# Nanobody design against a halobacterial output domain

A tryptophan in a loop marks one side of this site on a halobacterial output domain-containing protein, with a β-strand and a helix completing the surface. All structures were computed, and whether an edit raised or lowered binding was a prediction that no experiment checked.

Target sequence: MTDDADPRADGDSGADQGPGDTFGVGIQVTAEEFRFVVHVPSDIDAGWTDPEAFQRRIEATTWEVLDREETLRAVGATAEEGETVTLGTVTMRPDGTVVSHGLAAPGRD

Starting nanobody: DVQLVESGGGLVQPGGSLRLSCAASGFSLRDYNMGWFRQAPGKEREFIGAISWSALMAYYAISERGRFTISRDNSKNTLYLQMNSLRPEDTAVYYCAAASESGGGIFRPQDLDYWGQGTLVTVSS

Predicted complex (target, then binder):
């Protein structure tokens, strides 16, 4: 077994070393656009105080891992309007550090 | 004179659907992150979901995956919560809430400064 690459290797990791929170990530199909959807754990850290920074980081992480164009095309081909297609999970700290992820293209269990 | 007024609660059978409304006055929904919370008898108020001020991002409690949808109508300054596949354990008072500043936290009750009075949803056969 080879060691997996650290999913945090692409970012500055000079911030605090907490375990982070794990978020579900998906895409909701609407009449006019795709909306980025995040599923939030009930025991989320008190440090999550900046939703805009969170949005930038989790979207960036998702599209660094998955091909955005291919992913959105697959979502549009497989989901009905109003439906949310799950893409997996991202574990992040409040400082924006990505600890790990389990992202996969649509149609995967 | 910021106000949030929830409506649309009531009695519904298990498996049913209900849409809650939250009419805002004294501010524009476009300027605030908004959320929905609920409080069942004997329990603490819990996060259900939120929508960013831009509406490009939505957040949902992982336990409610796929059953609830948040939307808004800026022309009516109204936030909505569509609830499907309702279960008896969804019985609670449902509240909408707003952050006091754009960019404020939205996931915990203590992060929100403006609250509606709540609307009761009872799911019972």

Residues are numbered sequentially along each chain, without an antibody scheme. In the starting model, the binder's CDR2 and adjoining framework, from Ala55 to Ile62, formed backbone hydrogen bonds along the target strand from Arg35 to Val40. Binder Met57 and Tyr59 reached across to the target helix, while CDR3 lay against the loop carrying target Trp48. Each round was compared with the best design so far, called the reference.

## CDR2 along the strand and helix

Round 1 made the CDR2 edit M57F, and computed binding went up sharply. Methionine had rested against target Phe36 in the strand and Gln55 and Glu59 in the helix. Phenylalanine kept Phe36 and Gln55 but exchanged Glu59 for Ile58. A rigid aromatic ring probably suited the nonpolar surface between strand and helix better than a flexible chain did. This design became the reference.

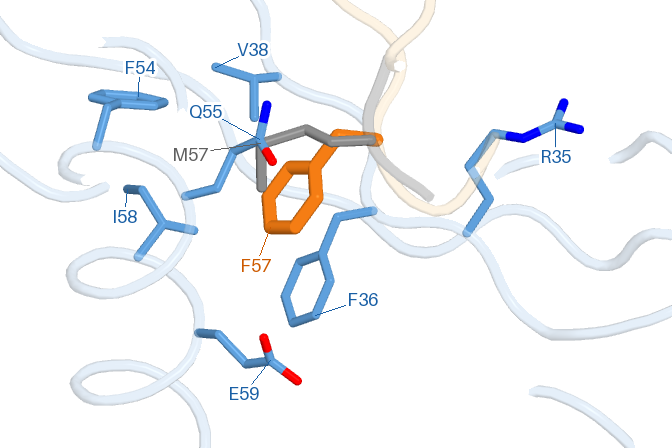
M57F, with the old side chain gray, the new one orange, and target residues including Phe36, Gln55, Ile58 and Glu59 blue. Each close-up shows one of several predicted models, with close polar atoms joined by dashes; some don't hold up in repeat predictions, and the text doesn't count them.

Round 2 combined Y59M in CDR2 with G103Y in CDR3 and scored far below the reference. Binder Tyr59 had touched target Val38, Val40, Phe54 and Gln55, and hydrogen-bonded to Gln55. Methionine retained only Val40 and Phe54. New contacts, including binder Tyr103 against target Glu52, did not compensate. Losing the ring and hydroxyl at position 59 was a plausible cause, though the edits were not tested apart.

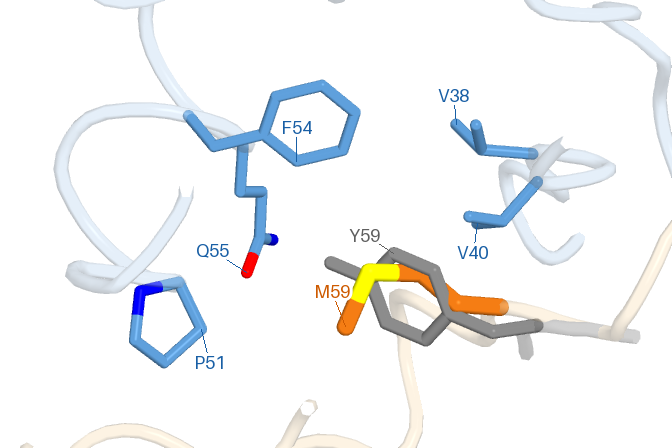
Y59M beside target Val38, Val40, Phe54 and Gln55.

With L56G in round 3, computed binding fell steeply. The backbone of binder Leu56 had been hydrogen-bonded to that of target Phe36, whereas glycine only grazed target Glu33, Arg35 and Phe36. Glycine can form the same backbone bond, so its greater flexibility may have loosened this stretch of CDR2.

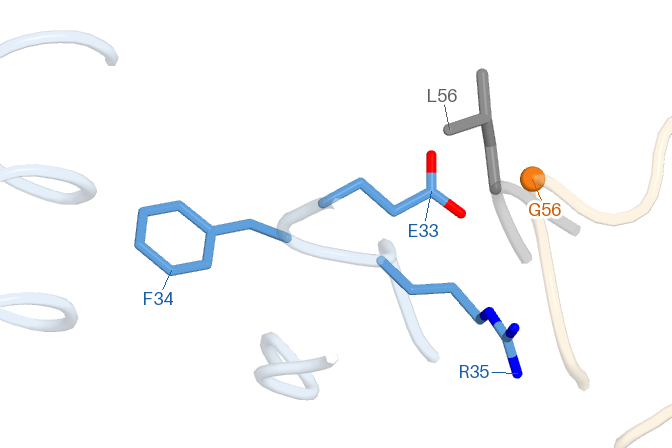
L56G near target Glu33, Phe34 and Arg35.

## CDR3 at the tryptophan loop

Round 4 tried F107T, which was expected to hurt binding badly. Binder Phe107 had nestled against target Val40, Ile44 and Trp48, a hydrophobic cluster where the strand ran into the loop. With threonine, the nanobody could not be placed reliably on the target. A short, partly polar side chain presumably could not cover the same patch.

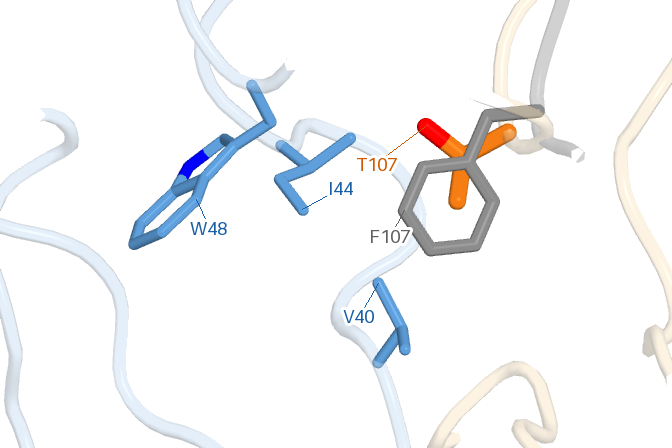
F107T with target Val40, Ile44 and Trp48.

## The helix-facing side of CDR2

F57Q, in round 5, scored far below the reference. The phenylalanine had contacted target Phe36, Gln55 and Ile58, and the glutamine variant yielded no trustworthy arrangement of the complex. Glutamine is about as long as the original methionine, which suggested that polarity was a problem as well as the missing ring.

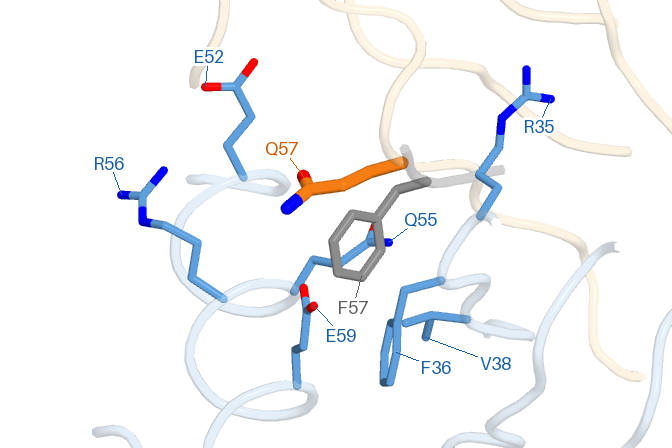
F57Q among target Phe36, Val38, Gln55 and Glu59.

Round 6 introduced F57S, and computed binding dropped a long way. Serine still touched target Gln55 and gained a hydrogen bond to it, but no longer reached Phe36 or Ile58. That bond was apparently a poor trade for nonpolar contact spanning strand and helix, perhaps because both polar groups could bond to water just as well.

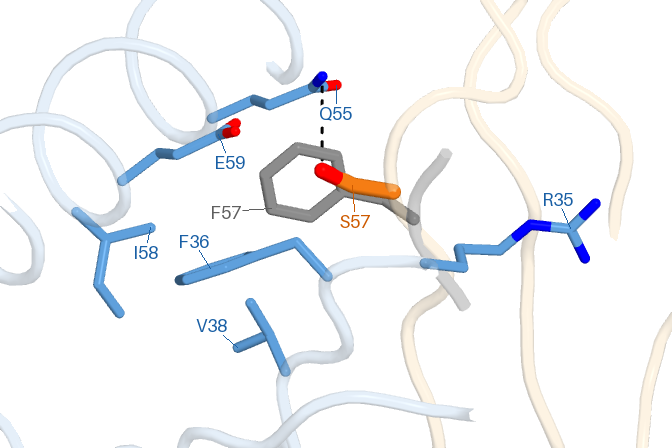
F57S facing target Phe36, Gln55 and Ile58.

Round 7 paired A55W with F57R, a combination expected to hurt greatly. Binder Ala55 had made a backbone hydrogen bond to target Arg35, and Phe57 had bridged strand and helix. The edited complex was too uncertain for its contacts to be read. Placing a charge beside target Phe36 and Ile58 could explain the loss, but the bulky tryptophan might also have contributed.

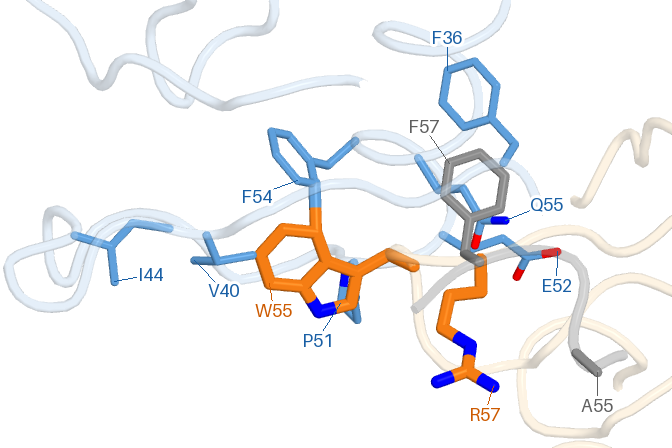
F57R and A55W, shown with target Phe36, Glu52, Phe54 and Gln55.

In round 8, F57N together with the CDR3 edit F107Y sent computed binding far down. The binder's phenylalanines had covered separate hydrophobic patches, around target Phe36 and Trp48, and no dependable binding mode emerged once both positions were more polar. The earlier results at position 57 made asparagine a likely culprit, leaving open whether position 107 could accept a hydroxyl.

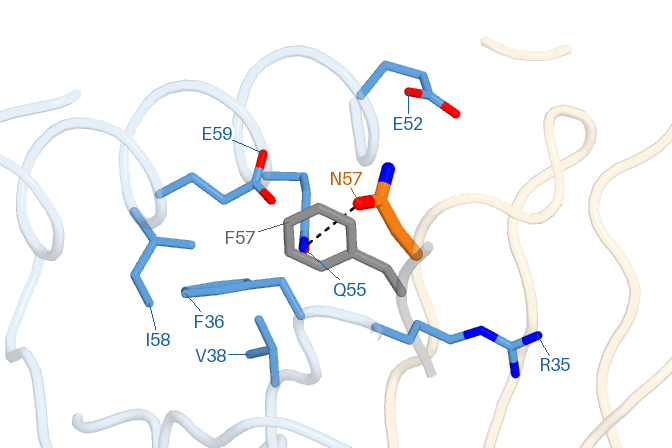
F57N next to target Phe36, Val38, Gln55 and Ile58.

The edit in round 9 was S52K, and it scored far below the reference. Binder Ser52 had only brushed target Gln55, while lysine formed a salt bridge with target Glu52. The contacts did not explain the loss. In general, a salt bridge need not repay the cost of immobilizing a long side chain and stripping water from its charge.

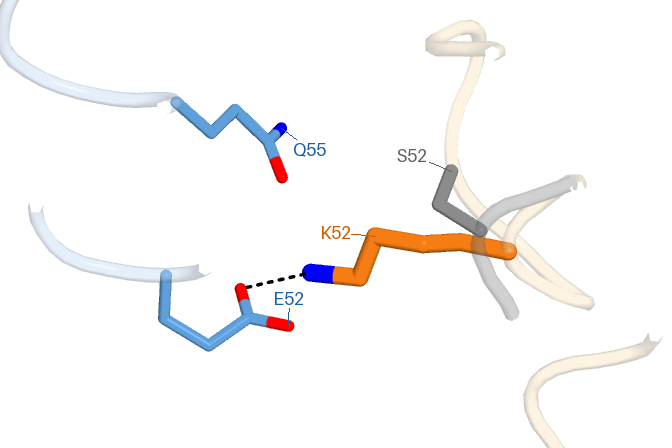
S52K with target Glu52 and Gln55.

## The strand pairing and its flanks

Round 10 brought together A58L in CDR2 and R108Q in CDR3, and computed binding went up. Binder position 58 kept its backbone bonds to target Phe36 and Val38, while its packing shifted from Arg35 to Val37, a natural partner for leucine. Binder Arg108 had hardly reached target Thr49, but glutamine hydrogen-bonded to the backbone of target Ile44 and lay against Ala46. Either edit or both could have supplied the gain. Both joined M57F in the new reference.

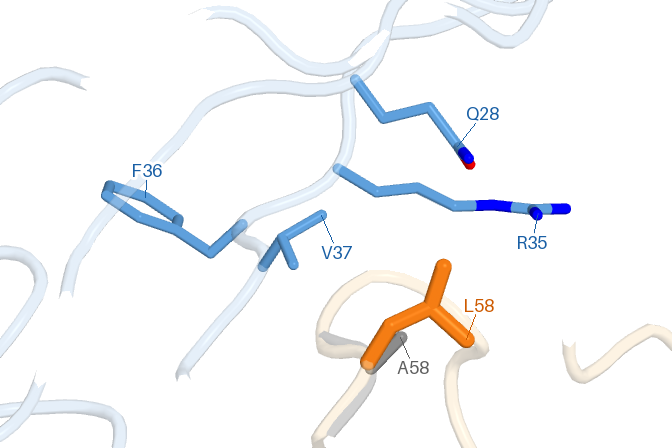
A58L beside target Gln28, Arg35, Phe36 and Val37.

A55Q left computed binding essentially unchanged in round 11. The binder's new glutamine made the same backbone hydrogen bond to target Arg35 as alanine had, and its side chain found no steady partner. The position seemed to contribute mainly through its backbone, and the reference kept alanine.

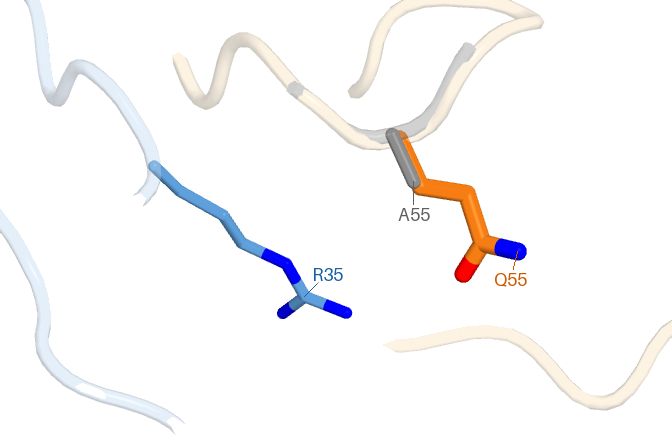
A55Q alongside target Arg35.

Round 12 tested L58F, which was expected to hurt considerably. Phenylalanine leaned on target Arg35 instead of Val37 and kept the backbone bond to Val38, but lost the one to Phe36. Binder Ala55 and Leu56 also lost their bonds to target Arg35 and Phe36. The ring may have been too bulky here, prying that end of CDR2 away from the strand.

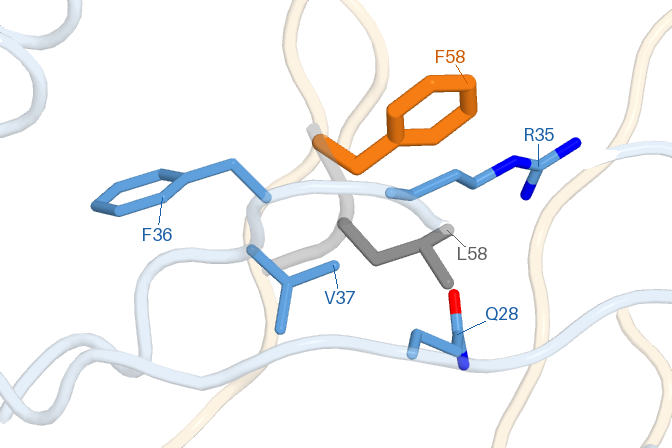
L58F against target Gln28, Arg35, Phe36 and Val37.

## CDR2 between target Phe36 and Gln55

Round 13 applied F57S to the updated reference and scored far below it. Serine stayed against target Gln55 and hydrogen-bonded to Glu52, but gave up Phe36. Binder Leu56 lost its backbone bond to target Phe36, and binder Tyr59 switched its hydrogen bond from target Gln55 to the backbone of Pro51. The ring at position 57 therefore appeared to help position its neighbors too.

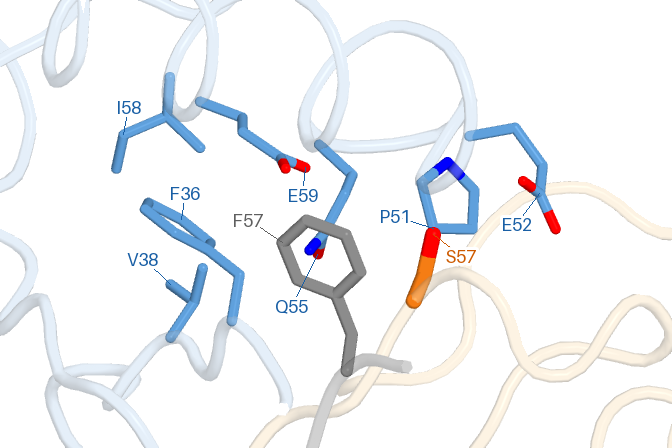
F57S amid target Phe36, Pro51, Glu52 and Gln55.

S52N and L56Q, combined in round 14, scored about level with the reference. Binder Asn52 settled against target Gln55, which serine had only skimmed, and binder Gln56 preserved the backbone bond to target Phe36. Binder Phe57 and Tyr59 picked up extra packing without evident benefit. Set beside the glycine result, this suggested that position 56 needed backbone restraint more than leucine itself. Neither edit was carried forward.

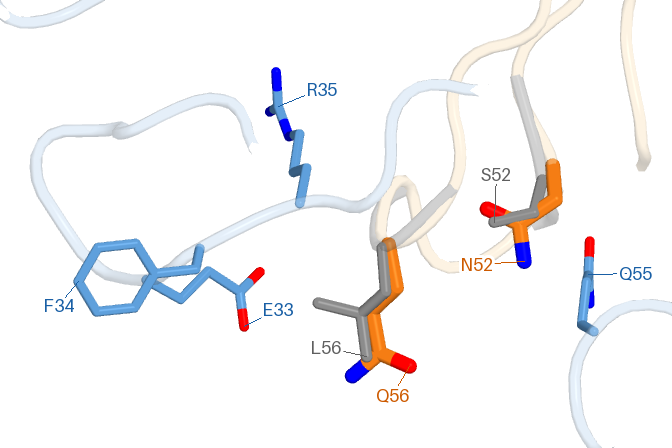
L56Q and S52N with target Glu33, Phe34, Arg35 and Gln55.

Round 15 joined F57S to the reversion L58A, and computed binding went down heavily. Binder Ser57 touched and hydrogen-bonded to target Gln55, while Ala58 retained only the backbone bond to target Val38. Binder Ala55 and Leu56 lost their strand bonds, and binder residues 52 to 54 gained contacts with target Glu52. CDR2 seemed to have drifted toward the helix. Since F57S was already costly alone, the reversion's share was unclear.

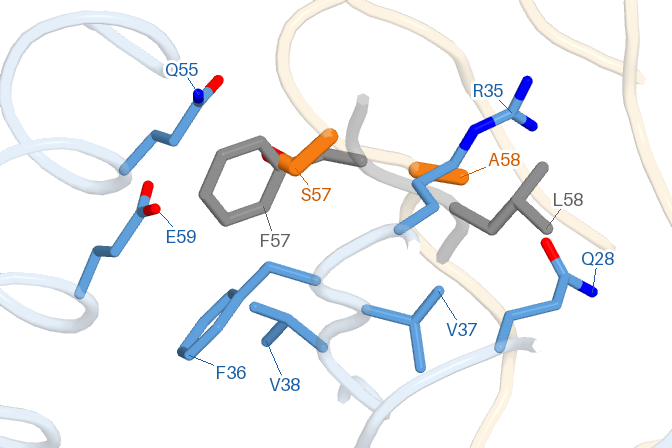
L58A and F57S near target Arg35, Phe36, Val37, Val38 and Gln55.

In round 16, F57Y with Y59N was expected to hurt severely. In the reference, binder Phe57 met target Phe36 and Gln55, while Tyr59 covered target Val38, Val40 and Phe54 and bonded to Gln55. The variant had no reliably modelled position on the target. Asparagine was probably too small and polar to replace Tyr59, although the added hydroxyl at position 57 could not be cleared of blame.

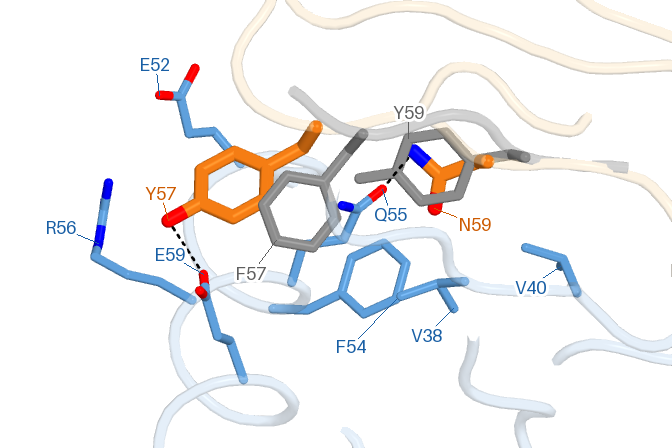
F57Y and Y59N among target Val38, Val40, Phe54 and Gln55.

Round 17 combined F57S and L58P and scored far below the reference. The replaced residues had supplied packing against target Phe36, Val37 and Gln55 and backbone bonds to the strand, and the new complex could not be modelled with confidence. Proline lacks the amide hydrogen used in strand pairing, so it may have compounded the effect of serine.

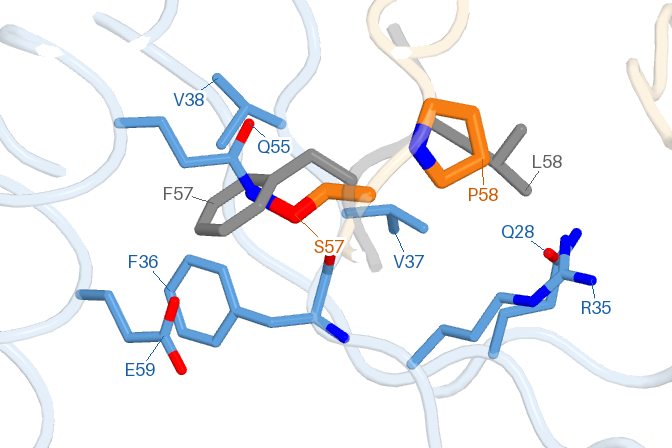
L58P and F57S beside target Phe36, Val37, Val38 and Gln55.

## The whole interface

The best design was the reference from round 10, carrying M57F, A58L and R108Q. It scored far above the starting nanobody, and its interface was predicted with confidence.

Final sequence: DVQLVESGGGLVQPGGSLRLSCAASGFSLRDYNMGWFRQAPGKEREFIGAISWSALFLYYAISERGRFTISRDNSKNTLYLQMNSLRPEDTAVYYCAAASESGGGIFQPQDLDYWGQGTLVTVSS

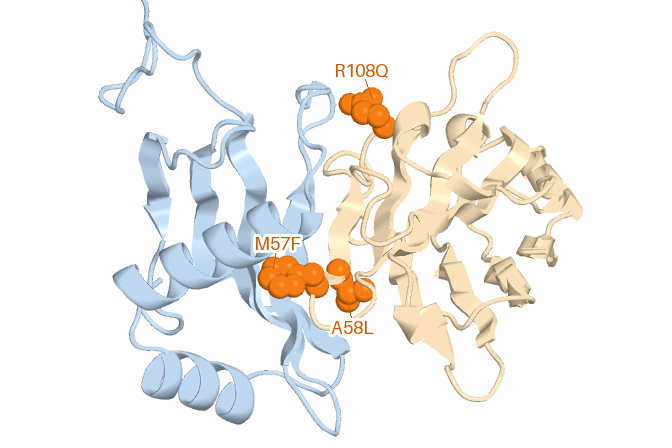
The final complex, with the target pale blue, the binder pale orange, and the side chains changed by M57F, A58L and R108Q as orange spheres.

The predictions favored a binder that paired its backbone with the target strand from Arg35 to Val40, through positions 55, 56, 58, 60 and 62, and set aromatic rings on the neighboring hydrophobic surfaces. Single edits gave the clearest support to binder Phe57, between target Phe36 and the helix, and binder Phe107, against target Val40, Ile44 and Trp48. Paired edits gave less direct support to tyrosine at binder position 59, a medium aliphatic side chain at 58, and glutamine at 108 reaching the target loop's backbone. Binder position 55 tolerated glutamine, as did 56 when accompanied by asparagine at 52.

The predictions disfavored small or polar replacements for binder Phe57, threonine at 107, glycine at 56, phenylalanine at 58 and lysine at 52. Proline at 58 and removal of the ring at 59 also looked unfavorable, though both were seen only in combinations. Overall, they favored preserving strand pairing and aromatic packing over trading either for new polar contacts with target Glu52 or Gln55.